# Side-chain swaps in a minibinder for the ribonuclease P protein component

A phenylalanine on a helix of the target, the ribonuclease P protein component from Verrucomicrobiota, lies beside a β-sheet in a site otherwise rich in arginine. The starting minibinder has 87 residues and meets this site with two helices and a pair of strands.

Target sequence: MQKRLRFSKSRRLTLDLEFQRVRTEGSSVRGETLTLGVLKNAEPNAAARAGFITSRRVGSAVVRNRTRRRLREIFRKHQHKISGGVWIVTIATVGAARVTFPALEDEWLRLAERASILAL

Starting binder: SEEERKRRRRERLSRKMAEMDAKFNAAKAEYDAMSPGDKAKARAAFDALIKEDDALAHIYIWTIIEITGEFDIEFLDDGKVVRIRGQ

Co-folded model of the target and the binder:
Amino acid sequence: MQKRLRFSKSRRLTLDLEFQRVRTEGSSVRGETLTLGVLKNAEPNAAARAGFITSRRVGSAVVRNRTRRRLREIFRKHQHKISGGVWIVTIATVGAARVTFPALEDEWLRLAERASILAL
Amino acid sequence: SEEERKRRRRERLSRKMAEMDAKFNAAKAEYDAMSPGDKAKARAAFDALIKEDDALAHIYIWTIIEITGEFDIEFLDDGKVVRIRGQ
Repeated sequence: MQKRLRFSKSRRLTLDLEFQRVRTEGSSVRGETLTLGVLKNAEPNAAARAGFITSRRVGSAVVRNRTRRRLREIFRKHQHKISGGVWIVTIATVGAARVTFPALEDEWLRLAERASILAL
Repeated sequence: SEEERKRRRRERLSRKMAEMDAKFNAAKAEYDAMSPGDKAKARAAFDALIKEDDALAHIYIWTIIEITGEFDIEFLDDGKVVRIRGQ
């Protein structure tokens, strides 16, 4: 097995702890199909970091994977706009799989603005 | 001083985290013991409650994520997808 797999397991434990910090120290802004959990100044001088949570009510594994792929693309497309040091978790519920990509992107951007994580 | 204020705040947050973890574990045990019908009712009640308040929404949505186990969780780590929970 490559060194990458062992590093990934150790990194998974670290990422799980970071997830818990967003829960305990952060805040959320709720939209129609998405909720953004954010922790500002989590890691000053670092690029923004992203997590994605998908309710199993969204659909089958195929539908959930597609939804997360869309959310990852939205994040990658707009990450240069996000303030440094922010950790963002995007939570998708049932309706997220039923909207178009532009509608999902618009909701994400509105929530990011409400959370005050977009840099000018 | 600024560092002293930050330290006291971290200590208060640490105590709150421990209290939240204890309450979370108790709620999880209670939820896990529920019938499927009671679980459905509890989830519906949580959904209704979080519509009214962003601070409550934060607490409850994260509680639901942890209690139900009905969510997939992943992170981007150096551009790669890392599965934390679920498929």

All structures and binding outcomes here are computational predictions, not experimental measurements. Every swap is in the binder, and each design is compared with the parent sequence, meaning the best design up to that point.

## 1. p.Glu52Asn/p.Ile65Trp

In the binder's second helix, Glu52 has no lasting target contact, while Ile65 rests on target Ile53 and Ile91. The design is expected to be a much weaker binder and is dropped. The model cannot place it reliably. Tryptophan may be too bulky for this hydrophobic patch, although the swaps are not tested separately.

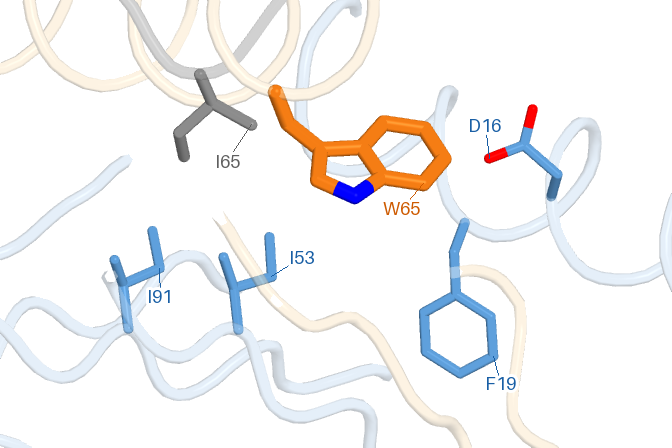
Position 65 in p.Ile65Trp is shown with target Phe19, Ile53 and Ile91, the old side chain gray, the new one orange and target residues blue. Only one of the repeated predictions is pictured each time, with dashes for its possible hydrogen bonds; the discussion ignores those that don't recur across predictions.

## 2. p.His58Asp/p.Ile61Val

Further second-helix residues change: His58, which hydrogen-bonds to target Ser28 and the backbone of Arg23, Gly26 and Ser28, and Ile61, which touches target Thr35 and Ile91. Predicted affinity decreases, so the parent sequence stays. No dependable binding arrangement emerges. Aspartate may fail to reproduce the histidine's hydrogen bonds, and the shorter valine may leave a gap.

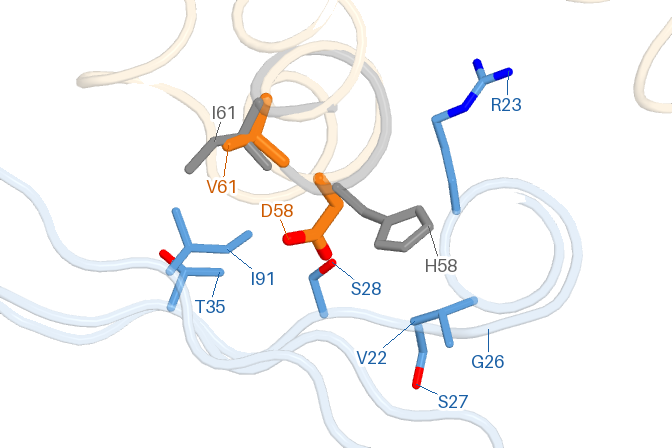
The p.His58Asp/p.Ile61Val swaps appear with target Arg23, Ser28, Thr35 and Ile91.

## 3. p.Asp77Ile

Asp77, in the binder's first strand, lies against target Arg11 and Leu15 and forms salt bridges with Arg11 and Arg49. Isoleucine here is predicted to be very harmful and is not kept. The binding mode becomes uncertain. This lone swap suggests that a carboxylate suits the neighboring arginines far better than a branched hydrocarbon does.

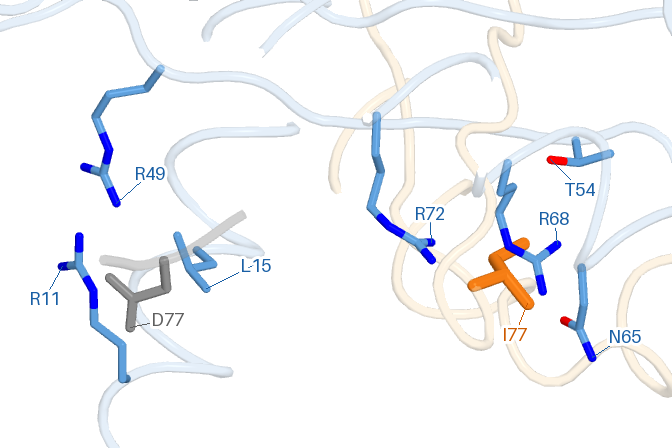
The p.Asp77Ile variant is laid onto the parent's pose, with target Arg11, Leu15 and Arg49.

## 4. p.Lys80Gln

Lys80, in the binder's second strand, makes no persistent contact with the target. Predicted affinity is about the same with glutamine, and the parent sequence stands. Gln80 reaches target Phe7, while binder Gly79 loses its backbone hydrogen bond to target Arg76. These peripheral changes may be minor or may cancel.

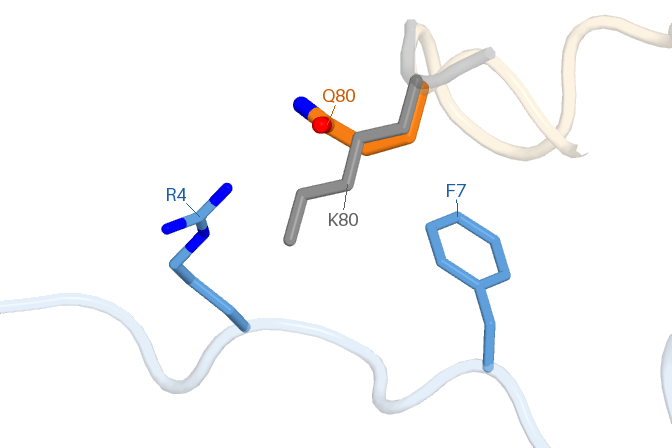
The p.Lys80Gln swap is drawn beside target Arg4 and Phe7.

## 5. p.Glu74Val

Glu74, in the first strand, pairs its backbone with target Phe52, touches Phe52 and Arg68, and forms salt bridges with Arg68 and Arg72. The swap is predicted to be harmless, but offers no gain and is not retained. Val74 gives up the salt bridges while preserving the pairing and packing. Valine favors β-strands, and strand geometry may matter more here than negative charge.

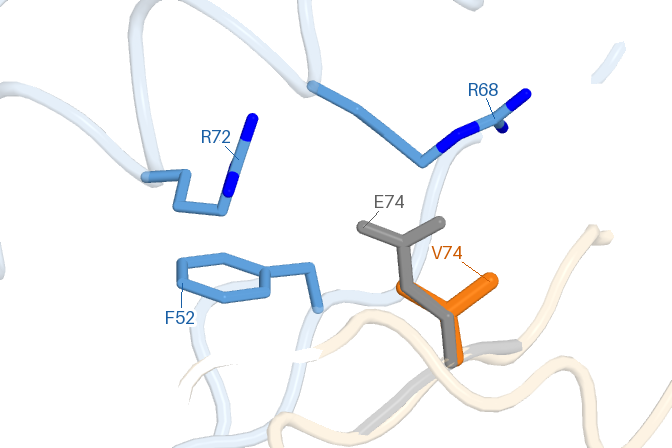
Target Phe52, Arg68 and Arg72 accompany the p.Glu74Val swap.

## 6. p.Glu66Lys

Glu66, in the second helix, only grazes target Phe19, Gln20 and Arg23. The design is predicted to bind more tightly and becomes the parent sequence. Lys66 lies against target Arg23. In the binder's first helix, Leu13, Lys16 and Met17 gain contacts with target Arg21, Thr24 and Gln20, respectively, while binder Ile84 leaves target Leu15. Lysine beside arginine is electrostatically unfavorable, so the benefit may come from this repacking.

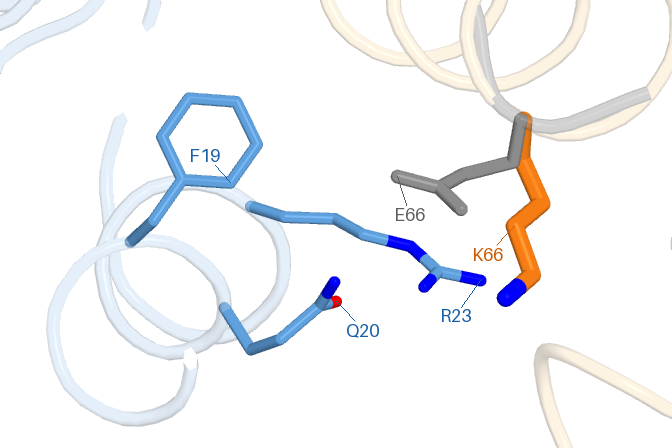
The p.Glu66Lys swap is shown near target Phe19, Gln20 and Arg23.

## 7. p.Glu70Tyr/p.Phe71Met

Binder loop residue Glu70 shares a backbone hydrogen bond with target Arg56, and Phe71 begins the first strand against target Ile53, Thr54 and Ser55. Predicted affinity decreases sharply, and neither swap is kept. The model finds no trustworthy placement. Losing a rigid ring could loosen the strand, and losing an acid could reduce attraction to this basic surface.

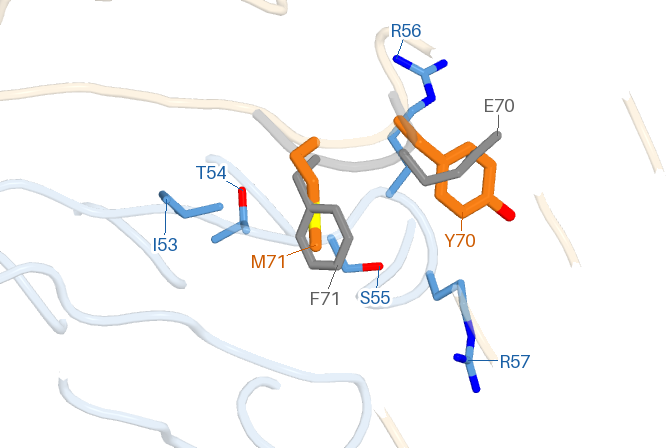
The p.Glu70Tyr/p.Phe71Met swaps appear with target Ile53, Thr54, Ser55 and Arg56.

## 8. p.Phe24His/p.Gly69Tyr

Phe24, in the first helix, has no regular target partner, and Gly69, in the loop, brushes target Arg56. The pair is expected to hurt and is discarded. His24 still has no partner and Tyr69 still only skims Arg56, so contacts do not explain the result. The binder's own fold may suffer, since glycine permits turns that other residues resist.

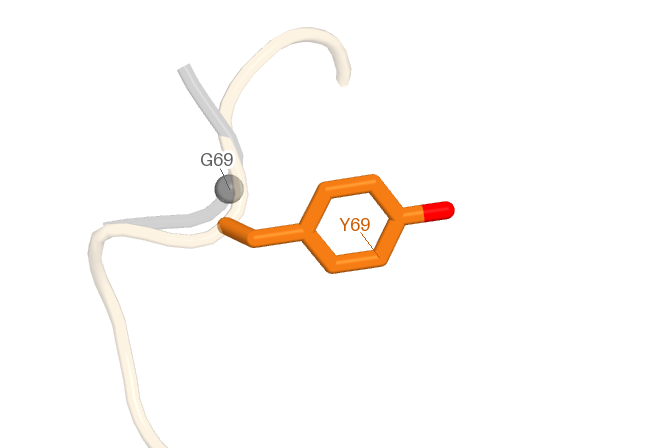
The p.Gly69Tyr swap is shown with no target residue close enough to draw.

## 9. p.Asp21Ala/p.Lys80Leu

Asp21, in the first helix, forms a salt bridge with target Arg23, whereas second-strand Lys80 has no stable contact. This design is predicted to bind more weakly, leaving the parent sequence in place. Ala21 loses the bridge, Leu80 touches target Phe7, and binder Arg9 and Leu13 lose contacts with target Arg21. Glutamine at 80 also reaches Phe7, without a penalty, which tentatively points to the missing aspartate.

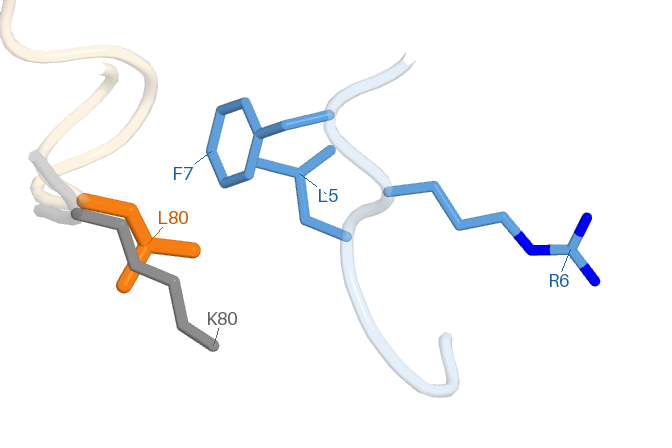
The p.Lys80Leu swap is drawn with target Leu5, Arg6 and Phe7.

## 10. p.Leu13Met/p.Glu74Lys

First-helix Leu13 rests on target Arg21 and Glu25, while Glu74 pairs with target Phe52 and bridges to Arg68 and Arg72. The combination is expected to be a far weaker binder and is set aside. Its position on the target is unresolved. Valine shows that the charge at 74 can be removed, but reversing it may repel the arginines. A contribution from Met13 cannot be excluded.

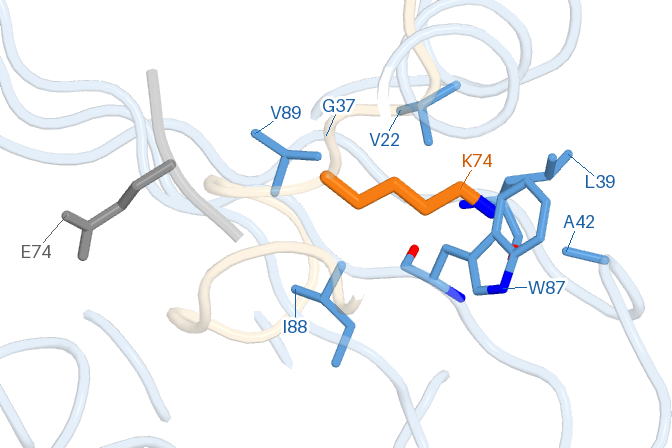
A variant carrying p.Glu74Lys is laid onto the parent's pose, with target Val22, Leu39, Trp87 and Val89 among the residues drawn.

## 11. p.Arg9Glu/p.Asp54Asn

First-helix Arg9 lies against the like-charged target Arg21 and forms a salt bridge with Glu25, and second-helix Asp54 lightly touches target Arg30. Predicted affinity is essentially unchanged, so the parent sequence remains. Glu9 now sits near the like-charged target Glu25, and Asn54 grazes target Ser28. Binder Met17 and Gln87 gain contacts with target Thr24 and Arg68, respectively, possibly offsetting the lost bridge.

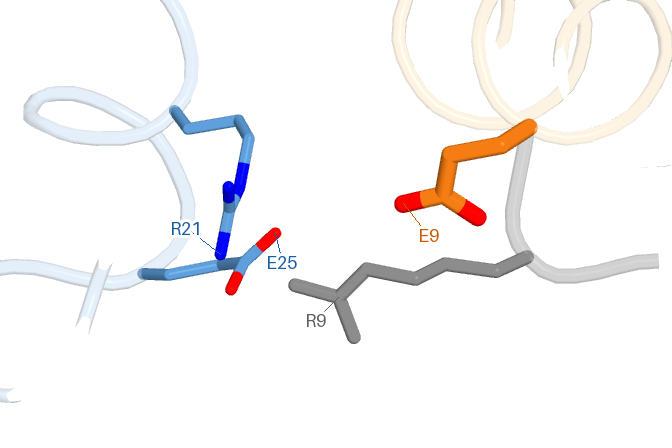
The p.Arg9Glu swap is shown between target Arg21 and Glu25.

## 12. p.Arg9Trp/p.Leu76Phe

Arg9 contacts target Arg21 and Glu25, while first-strand Leu76 pairs its backbone with target Ala50 and touches Phe52 and Phe75. Together the swaps are predicted to be harmful and are not adopted. Trp9 retains only the Arg21 contact. Phe76 keeps Ala50 and Phe52 but trades target Phe75 for Arg72, and binder Gly79 loses its hydrogen bond to target Arg76. Since the preceding design tolerates losing Arg9, a poorly fitting ring at 76 is a plausible, unproven cause.

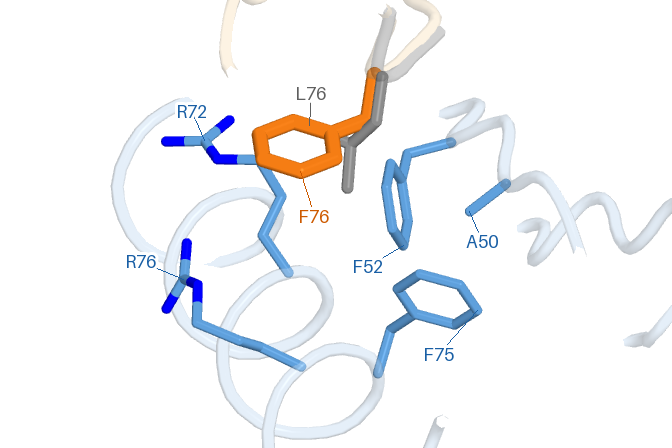
The p.Leu76Phe swap appears with target Ala50, Phe52, Arg72 and Phe75.

## 13. p.Phe71Arg/p.Phe75Leu

In the first strand, binder Phe71 covers target Ile53, Thr54 and Ser55, and binder Phe75 sits on target Leu15, Phe19 and Gly51. The design is predicted to bind much more weakly and is dropped. No reliable complex is obtained. Arginine adds positive charge near a basic surface, and leucine may underfill the hydrophobic patch; either could be responsible.

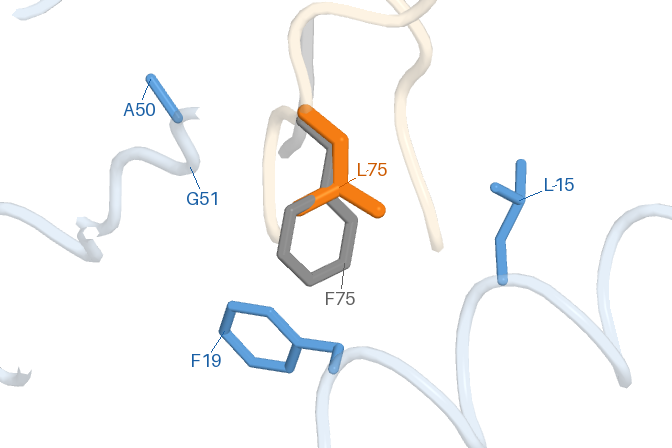
The p.Phe75Leu swap is drawn with target Leu15, Phe19, Ala50 and Gly51.

## 14. p.Leu13Arg/p.Phe71Tyr

Leu13 touches target Arg21 and Glu25, and Phe71 lies along target Ile53, Thr54 and Ser55. A decrease in predicted affinity leaves the parent sequence unchanged. Tyr71 preserves the ring's contacts. Arg13 forms a salt bridge with target Glu25 but approaches Arg21, while binder Arg9 loses its own bridge to Glu25. Crowded positive charges or a poorly accommodated tyrosine hydroxyl could account for the decrease.

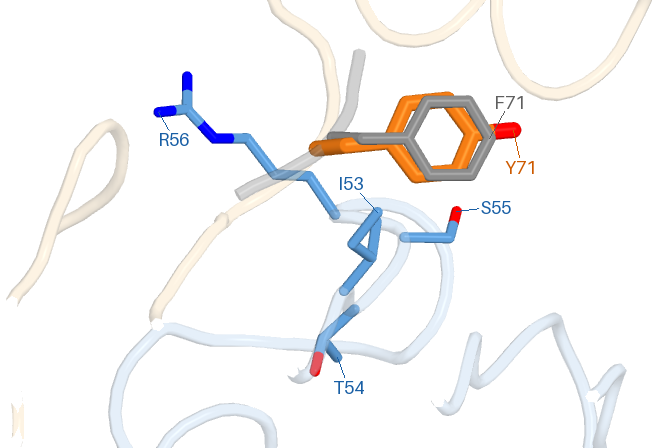
The p.Phe71Tyr swap is shown against target Ile53, Thr54, Ser55 and Arg56.

## 15. p.Glu70Lys/p.Glu74Tyr

Binder Glu70 and Glu74 make backbone hydrogen bonds with target Arg56 and Phe52, respectively, and Glu74 also bridges to Arg68 and Arg72. These swaps are expected to hurt greatly and are not carried forward. The model settles on no convincing arrangement. Removing both acids and adding lysine probably disfavors an arginine-rich partner, and tyrosine may crowd a position that accepts valine.

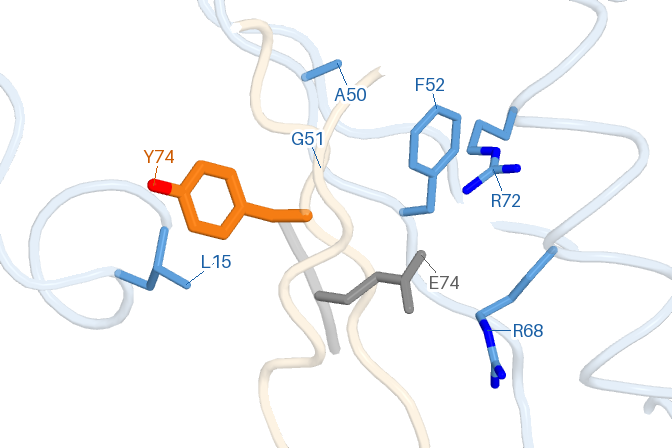
The p.Glu74Tyr swap appears with target Phe52, Arg68 and Arg72.

## 16. p.Ile50Glu/p.Asp53Tyr

In the second helix, Ile50 makes only glancing contact with target Arg30, and Asp53 has no consistent partner. The design is expected to be a much stronger binder and becomes the parent sequence. Glu50 forms a salt bridge with target Arg114, and Tyr53 lies against target Arg30. Binder Met17, Asp21 and Asp54 also engage Arg30, through packing, a salt bridge and a hydrogen bond to its backbone, respectively. Binder Arg9 and Leu13 lose their contacts with target Arg21. Enclosing Arg30 while pairing Arg114 with an acid probably explains the gain, though neither swap can be credited alone.

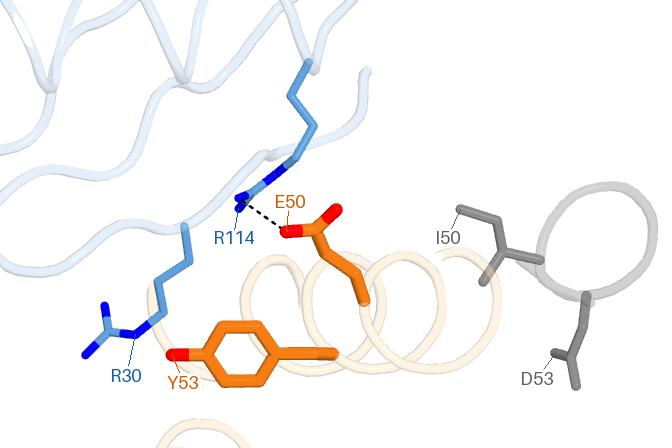
The p.Ile50Glu/p.Asp53Tyr swaps are shown with target Arg30 and Arg114, the old binder laid onto the new pose.

## 17. p.Leu76Met

Leu76 pairs its backbone with target Ala50 and, in this parent sequence, touches Phe52, Arg72 and Phe75. Methionine is predicted to be harmless but no better, so leucine stays. Met76 preserves these contacts and also reaches target Arg76. A flexible aliphatic chain apparently fills this space about as well as leucine.

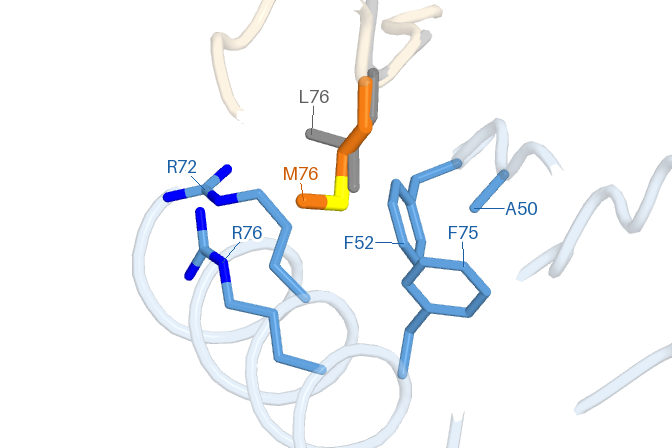
The p.Leu76Met swap is drawn with target Phe52, Arg72, Phe75 and Arg76.

## The resulting binder

Design 16, carrying p.Ile50Glu/p.Asp53Tyr/p.Glu66Lys, is the best overall. It is predicted to bind much more tightly than the starting binder, and its interface is modelled with confidence.

Final binder: SEEERKRRRRERLSRKMAEMDAKFNAAKAEYDAMSPGDKAKARAAFDALEKEYDALAHIYIWTIIKITGEFDIEFLDDGKVVRIRGQ

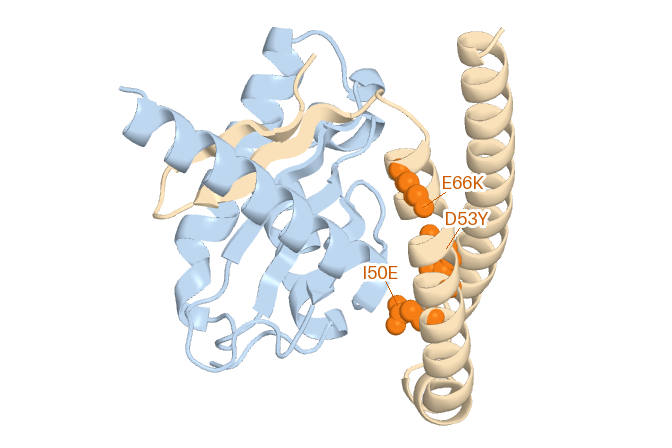
The whole final complex shows the target in pale blue, the binder in pale orange and the side chains that differ from the start as orange spheres.

## What the predictions favor

The predictions favor a binder strand that extends the target's sheet, with backbone hydrogen bonds from binder positions 70, 72, 74 and 76 to target Arg56, Thr54, Phe52 and Ala50. Beside it, binder Ile61, Trp62, Ile65, Phe71, Ile73 and Phe75 cover the hydrophobic surface around target Phe19, Ile53 and Ile91, and His58 hydrogen-bonds near target Ser28. Trp62 and Ile73 are never varied, so their importance is inferred from contacts alone.

Around this core, the target's arginines favor acids and close packing: binder Asp77 at Arg11, Asp72 at Arg56, Arg64 and Arg68, Glu50 and Asp54 at Arg114, and Asp21 and Tyr53 at Arg30. Charge is not a complete guide, since binder position 66 prefers lysine to glutamate and position 74 accepts valine. Position 76 takes leucine or methionine.

The clearest swap to avoid is isoleucine for Asp77. Evidence from paired swaps also argues against large rings at binder positions 65, 69, 74 and 76, positive charge at 70, 71 and 74, and replacing His58 or the phenylalanines at 71 and 75.